Interface mutations in a nanobody designed against a Streptomyces MORN repeat variant

Target, a MORN repeat variant from Streptomyces (possibly a single domain of it): MRIDYEDSYLDDDMRVHYEDELFTGEVVHRDNAGRVIAEISYVEGVPSGPQAEWYSDGTKKNEGQATFGLAVGDWRKWHPNGQLAEHSVFSPQGRRTHRRRWDKDGNLTEDKSFAS

Starting nanobody (VHH): EVQLVESGGRLVRTGGSLRLSCAASGFTVSDYEMGWFRQAPGKEREVVAAISPLTGSTWHADSVKGRFTISRDNAKNTVYLQMNSLKPEDTAVYYCAAKALFVYLGERLAYWGQGTQVTVSS

Here is the predicted structure of the unmutated complex.
Amino acid sequence: MRIDYEDSYLDDDMRVHYEDELFTGEVVHRDNAGRVIAEISYVEGVPSGPQAEWYSDGTKKNEGQATFGLAVGDWRKWHPNGQLAEHSVFSPQGRRTHRRRWDKDGNLTEDKSFAS
Amino acid sequence: EVQLVESGGRLVRTGGSLRLSCAASGFTVSDYEMGWFRQAPGKEREVVAAISPLTGSTWHADSVKGRFTISRDNAKNTVYLQMNSLKPEDTAVYYCAAKALFVYLGERLAYWGQGTQVTVSS
């Protein structure tokens, strides 16, 4: 089920509801022109599944996955010109273990491992 | 360090107005869903208003629609709750809370302030 953010609301634990129930599905964020700029997947009001963000021209800006409110696996961000800007890896426990960053010309500017 | 600091709560008379402020540090408020919550004595905490990340679209609980307005000042990294036409039923501790839009932005599911007391006398 796919709903607009404006039709959802939060409970006292910051979980997402739709029509008085915990929401399972996708919540869509739109800009002032009605274009989809973000989409967040939920299971029983908690972030779980795909998350994505787009520039106003429809090119991908940000993408990854959640499990029970935690970032997991690969997360990617792109520059407006489509060049990969950041790649992070998250453990199953939601901790960042690695991050690489690139400038708009594709030059590596960061390559960092995180202790955990 | 992520911090949310509420201010502006005080004693006001029925029909009065008050503006609450939530100053955030350690994160950018426009990347977070920001909300105001309240808890009256002996009652469960309830959501009052929320403002979406990025675009700033707002939501208000039915009990406060037309009276309260959430807003955000990105330059000051601050969220506000303008409270008009106050009633004794609005008496509560008001909390600011933040939830990252994308799970990789936050170390926790949500961040909470310490609260500010609003008391509305008849």
């Amino acid at each position: 089920m796919r709903i607009d953010y404006e039709d959802s609301y939060l409970d006292d634990d910051m979980r997402v509801h739709y029509e008085d129930e915990l929401f399972t599905g996708e919540v869509v964020h739109r800009d002032n022109a009605g274009r989809v700029i973000a989409e967040i997947s939920y299971v029983e009001g908690v972030p779980s599944g795909p998350q994505a963000e787009w520039y106003s021209d429809g090119t991908k800006k940000n993408e990854g996955q959640a499990t029970f409110g935690l970032a997991v696996g690969d997360w990617r961000k792109w520059h407006p010109n489509g060049q990969l800007a950041e790649h992070s890896v998250f453990s199953p426990q939601g901790r960042r273990t690695h991050r690489r960053r690139w400038d708009k010309d594709g030059n590596l500017t960061e390559d960092k491992s995180f202790a955990s | 360090e992520v911090q949310l600091v509420e201010s502006g709560g005080r004693l006001v008379r029925t029909g009065g107005s008050l503006r609450l402020s939530c100053a955030a540090s350690g994160f950018t408020v426009s990347d977070y869903e920001m909300g105001w919550f309240r808890q009256a004595p002996g009652k469960e905490r309830e959501v009052v208003a929320a403002i979406s990340p990025l675009t700033g679209s707002t939501w208000h609980a039915d009990s406060v629609k037309g009276r309260f307005t959430i807003s955000r000042d990105n330059a000051k990294n601050t969220v506000y709750l303008q409270m008009n036409s106050l009633k004794p039923e609005d008496t509560a501790v008001y909390y600011c809370a933040a939830k990252a839009l994308f799970v990789y932005l936050g170390e926790r599911l949500a961040y909470w302030g310490q609260g500010t007391q609003v008391t509305v006398s008849s």

Residues are numbered sequentially along each chain, not by an antibody scheme. All structures and outcomes are computed rather than measured, and come from predicted complexes assessed at their interface.

The site consists mostly of strands and their connecting loops. Near the target's N terminus, Y5, L10, D12 and M14 meet residues from the binder's framework and all three CDRs. A second patch, including target I40, P47, Q51, A66, L70, W75 and F90, receives the hydrophobic CDR3 stretch L101, F102, V103 and Y104. Each mutant is made from, and compared with, the current lead, which is initially the starting design.

(1) With A97→F introduced, the predicted affinity of the binder for the target rises sharply. The alanine, at the base of CDR3, touches only target M14, whereas the phenylalanine lies against both L10 and M14. Binder L109 also gains contact with target M14, while binder F37 leaves target D12. The ring probably fills space beside two hydrophobic side chains that a methyl group cannot cover. This mutant becomes the current lead.

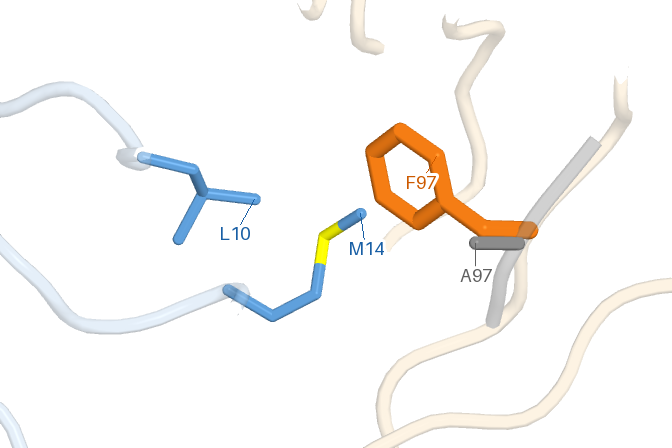
A97→F beside target L10 and M14, with the old side chain in gray, the new one in orange and target residues in blue. Only one of the repeated predictions is pictured each time, with dashes for its possible hydrogen bonds; the text follows the consensus of the predictions, so the two can differ.

(2) It would seem that S52→R leaves predicted affinity for the target lower. In CDR2, the serine rests on target Y5; the arginine keeps that contact, reaches target E6 and hydrogen-bonds to the backbone of target S8. Binder V47 and T55 gain hydrogen bonds too, but binder L109 and A110 both lose target M14. The added polar contacts may not repay the hydrophobic packing given up to accommodate a long side chain. S52 is retained.

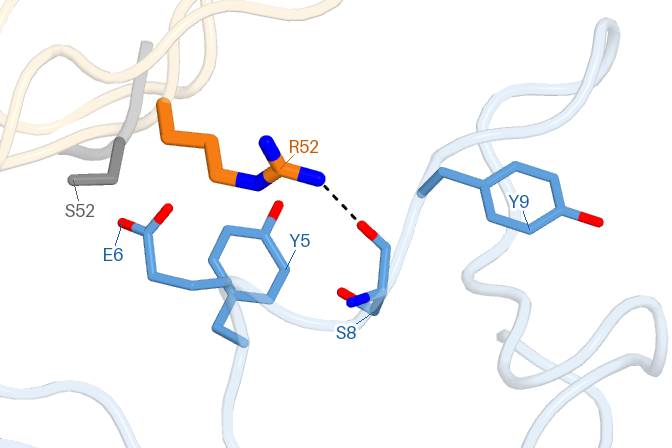
S52→R with target Y5, E6, S8 and Y9.

(3) Under L54→R + V103→E + Y104→F, computed affinity for the target goes down steeply. In the current lead, L54 of CDR2 touches target I37. In CDR3, V103 sits among target P47, A66, L70, A71 and W75, and Y104 hydrogen-bonds to target N62. The mutant cannot be placed reliably on the target, so its contacts are unknown. Burying a charge in the nonpolar pocket around position 103 is a plausible cause, although the three effects cannot be separated. None of the mutations is kept.

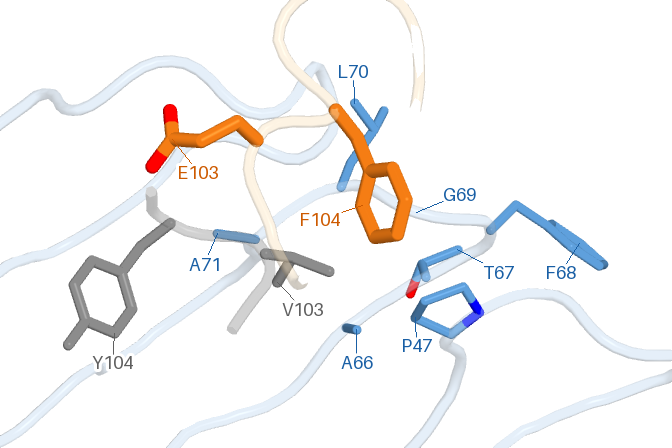
V103→E + Y104→F laid onto the earlier design's pose, with target P47 and A66 through A71.

(4) With L54→D + F102→M + A110→F introduced, predicted affinity falls markedly. Beforehand, binder L54 meets target I37, the F102 ring lies across target I40, Q51, A52 and E53, and A110, late in CDR3, touches target M14. No dependable complex emerges for the mutant. A charge beside an isoleucine, the loss of a flat ring and added bulk near target M14 could each contribute. The current lead is unchanged.

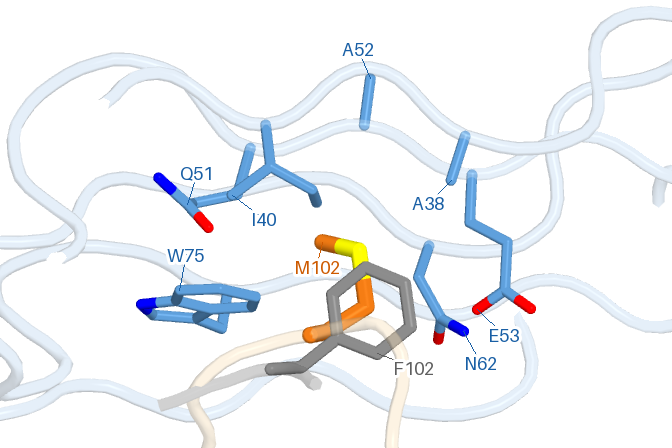
F102→M with target residues including I40, Q51, A52 and E53.

(5) The combination E33→I + L54→S + L109→F appears to leave modelled affinity far lower. It removes the CDR1 carboxylate that hydrogen-bonds to target Y5, shortens the CDR2 side chain against target I37, and enlarges the CDR3 side chain against target M14. The resulting binding mode is too uncertain to interpret, and the loss cannot be assigned to any one mutation. All three are discarded.

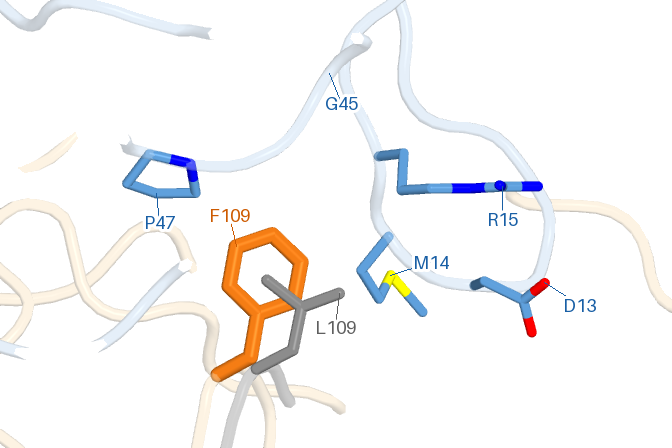
L109→F with target D13, M14, R15, G45 and P47.

(6) Under S57→V, predicted affinity holds about steady. The CDR2 serine hydrogen-bonds to target E6, whereas the valine only grazes target Y5 and E6. Elsewhere, binder V47 gains a backbone hydrogen bond to target D12. Either the serine's bond is worth little, as is common where water can replace a partner, or the new bond offsets it. The current lead keeps S57.

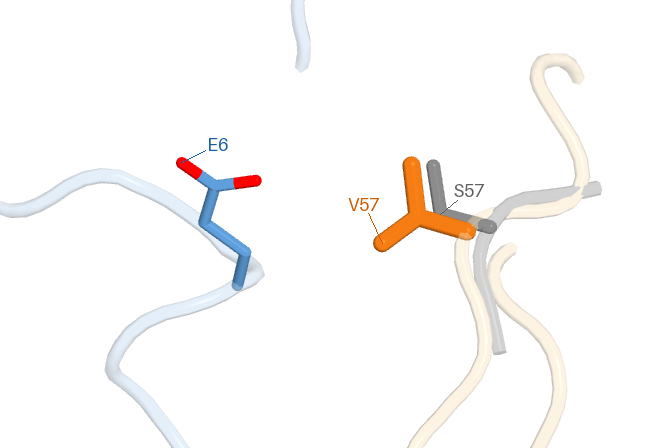
S57→V with target E6.

(7) With E33→F introduced, computed affinity falls sharply. The CDR1 glutamate hydrogen-bonds to target Y5 and lies against both Y5 and L10; with phenylalanine, the binder has no well-defined position on the target. The ring cannot replace that hydrogen bond and may also be too bulky for the space. The mutation is dropped.

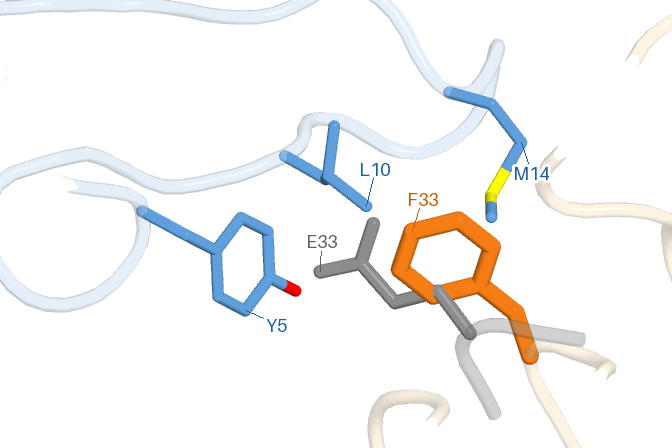
E33→F with target Y5, L10 and M14.

(8) It would seem that V103→M leaves predicted affinity roughly where it was. The methionine occupies the same pocket of target P47, A66, G69, L70 and A71 and preserves the backbone hydrogen bond to target Q51, but lacks the valine's packing against Q51 and W75. Binder V47 and W59 gain contacts, while binder E33, L54 and F102 lose some. The pocket apparently tolerates a longer nonpolar side chain without rewarding it. V103 stays.

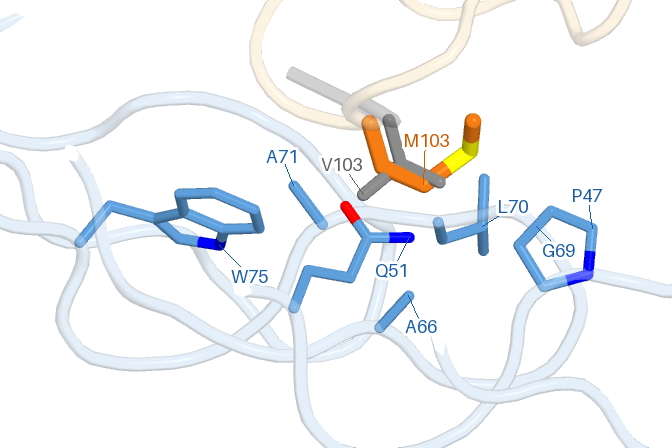
V103→M with target P47, Q51, A66, G69, L70, A71 and W75.

(9) Under E33→I, now tested alone, modelled affinity goes down. The isoleucine merely brushes target Y5 and L10, so the glutamate's hydrogen bond and close packing are both gone. Binder L109 also loses target M14. A branched hydrocarbon seems a poor substitute for a side chain that offers both a nonpolar stem and a polar tip. The decline is smaller than in mutant 5, suggesting that the other mutations there add to the loss. E33 is retained.

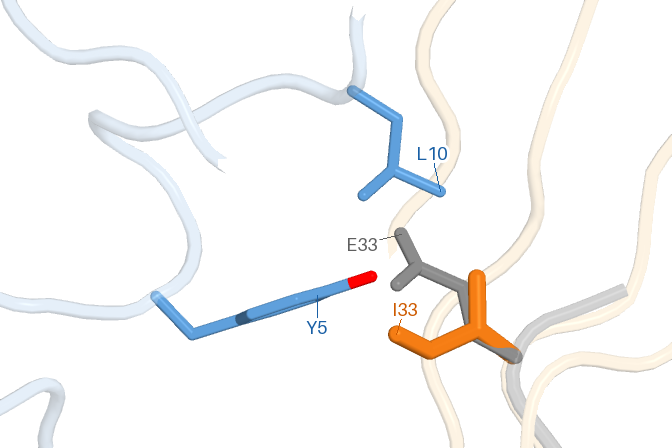
E33→I with target Y5 and L10.

(10) With E33→M introduced, predicted affinity falls steeply. No trustworthy arrangement of the complex is obtained to compare with the glutamate's contacts at target Y5 and L10. Methionine is unbranched and close to glutamate in length, so shape alone is an unlikely explanation. Phenylalanine, isoleucine and methionine all lack the carboxylate, which points to the hydrogen bond with target Y5 as the feature that matters. The current lead stands.

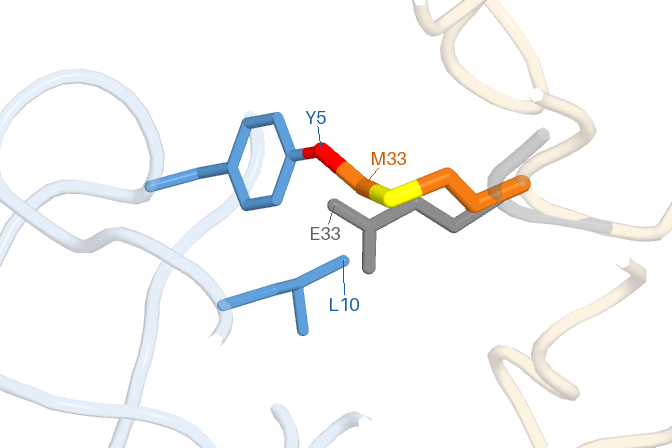
E33→M with target Y5 and L10.

(11) The mutation L109→M appears to leave computed affinity about where it was. In the current lead this CDR3 leucine touches target M14, and the methionine touches target G69 instead. Exchanging one modest contact for another with little effect suggests a peripheral position. The mutation is not carried forward.

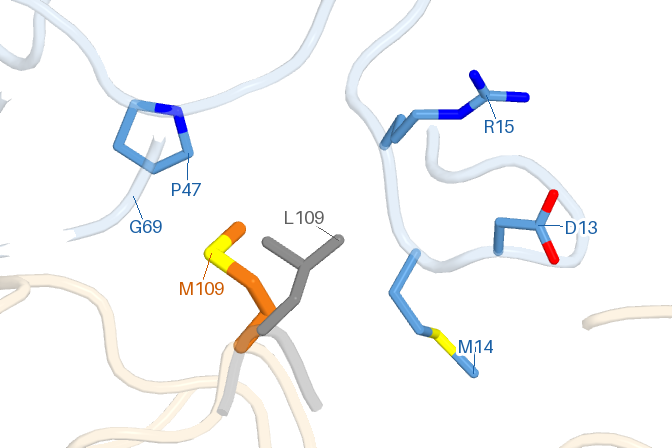
L109→M with target D13, M14, R15, P47 and G69.

(12) Under S52→F, predicted affinity goes down sharply. The small serine fits against target Y5, but the phenylalanine mutant cannot be positioned with any certainty. Although two aromatic rings can stack favorably, this result and that of the arginine suggest that a large side chain is hard to accommodate here. The mutant is set aside.

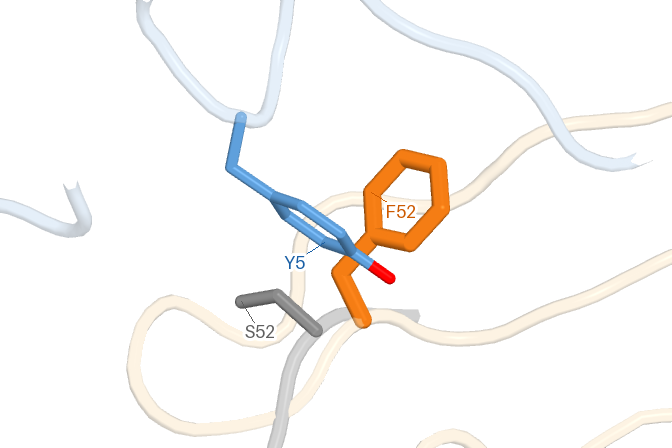
S52→F with target Y5.

(13) With F102→N introduced, modelled affinity falls by a wide margin. The CDR3 phenylalanine covers target I40, Q51, A52 and E53, and without it the predicted complex is unreliable. A small polar amide presumably cannot replace a broad ring lying over these strands, where even polar residues offer nonpolar stems for packing. This is consistent with mutant 4, which also lacks the ring. F102 stays.

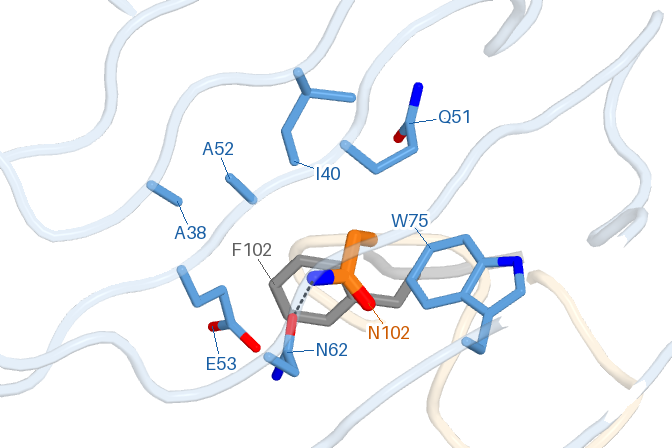
F102→N with target residues including I40, Q51, A52 and E53.

(14) It would seem that S52→N leaves predicted affinity higher. The asparagine keeps the serine's contact with target Y5 and adds a hydrogen bond to target H29. The gain comes even though binder E33 loses target L10 and binder F102 loses target A52. The amide is probably long enough to reach the histidine while avoiding the bulk of arginine or phenylalanine. This mutant, which also carries A97→F, becomes the current lead.

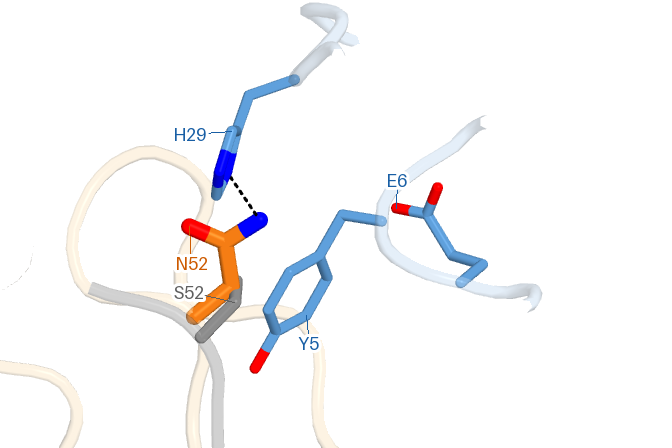
S52→N with target Y5, E6 and H29.

(15) Under T28→S + V29→I + Y104→S, computed affinity goes up. CDR1 positions 28 and 29 have no persistent contact with the target before or after. At CDR3 position 104, the serine gives up the tyrosine's contacts with target N62 and K77, including the hydrogen bond to N62. It still touches target W75 and F90 and gains a backbone hydrogen bond to target R96. Elsewhere, binder R45 forms a salt bridge with target D12, binder K99 recovers a hydrogen bond to the backbone of target M14, and binder E33 regains target L10. Binder V47 and L109 lose target M14 and P47, respectively. The smaller residue at 104 may let the binder settle differently, but the CDR1 mutations could act indirectly, and none can be credited alone. All three pass into the current lead.

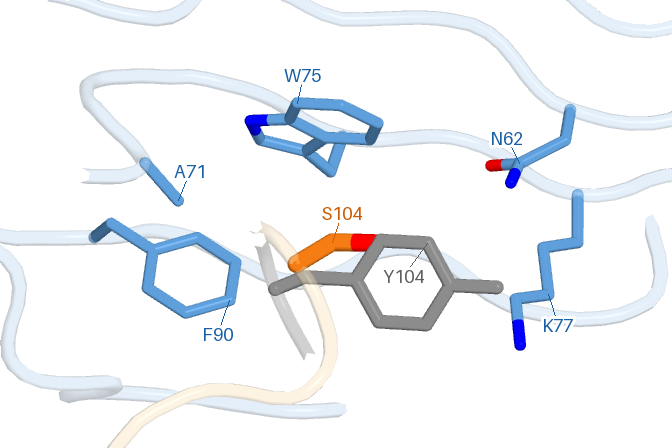
Y104→S with target N62, A71, W75, K77 and F90.

(16) With K99→G introduced, predicted affinity falls sharply. The CDR3 lysine lies along target L10 and M14 and hydrogen-bonds to the M14 backbone, whereas the glycine makes no lasting contact. Binder W112 also loses target M14, although binder L109 picks up target G69. Removing the side chain probably uncovers part of the hydrophobic patch, and glycine may loosen the loop as well. K99 is retained.

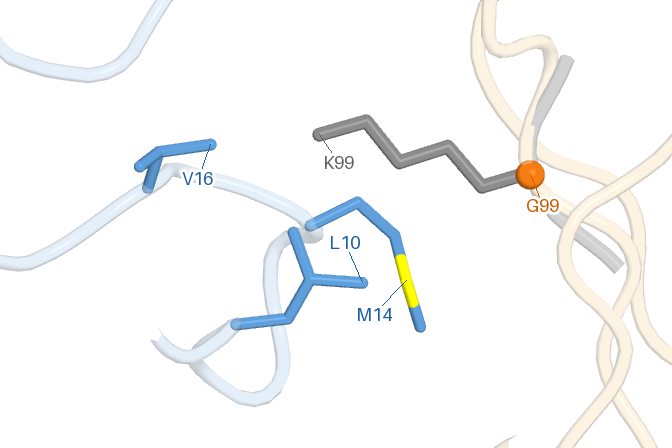
K99→G with target L10, M14 and V16.

The best design overall is mutant 15, which carries T28→S + V29→I + S52→N + A97→F + Y104→S. Its predicted affinity is far above that of the starting design, and its interface is modelled with confidence.

Final sequence: EVQLVESGGRLVRTGGSLRLSCAASGFSISDYEMGWFRQAPGKEREVVAAINPLTGSTWHADSVKGRFTISRDNAKNTVYLQMNSLKPEDTAVYYCFAKALFVSLGERLAYWGQGTQVTVSS

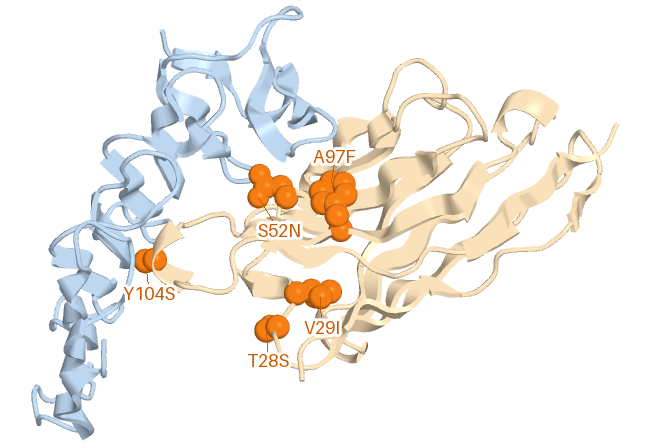
The whole final complex, with the target in pale blue, the binder in pale orange and the side chains that differ from the start as orange spheres.

Taken together, the predictions favor a binder that covers two hydrophobic regions of this target. At target L10 and M14, they favor an aromatic ring at binder position 97 and a lysine at 99, which supplies both packing and a hydrogen bond. In the second region, they favor phenylalanine at binder position 102, over target I40, Q51 and E53, and a nonpolar residue at 103, either valine or methionine, in the pocket lined by target P47, A66, L70 and A71.

Around target Y5, the preference is for well-placed polar groups: glutamate at binder position 33 to bond with the tyrosine, and a compact asparagine at 52 to reach target H29. Binder positions 57 and 109 tolerate the single substitutions tested, and serine serves at 104, at least alongside the two CDR1 mutations. The predictions disfavor hydrophobic replacements at 33, large side chains at 52, loss of the ring at 102 and glycine at 99. A charge at 103 is probably also best avoided, although it is tested only in combination.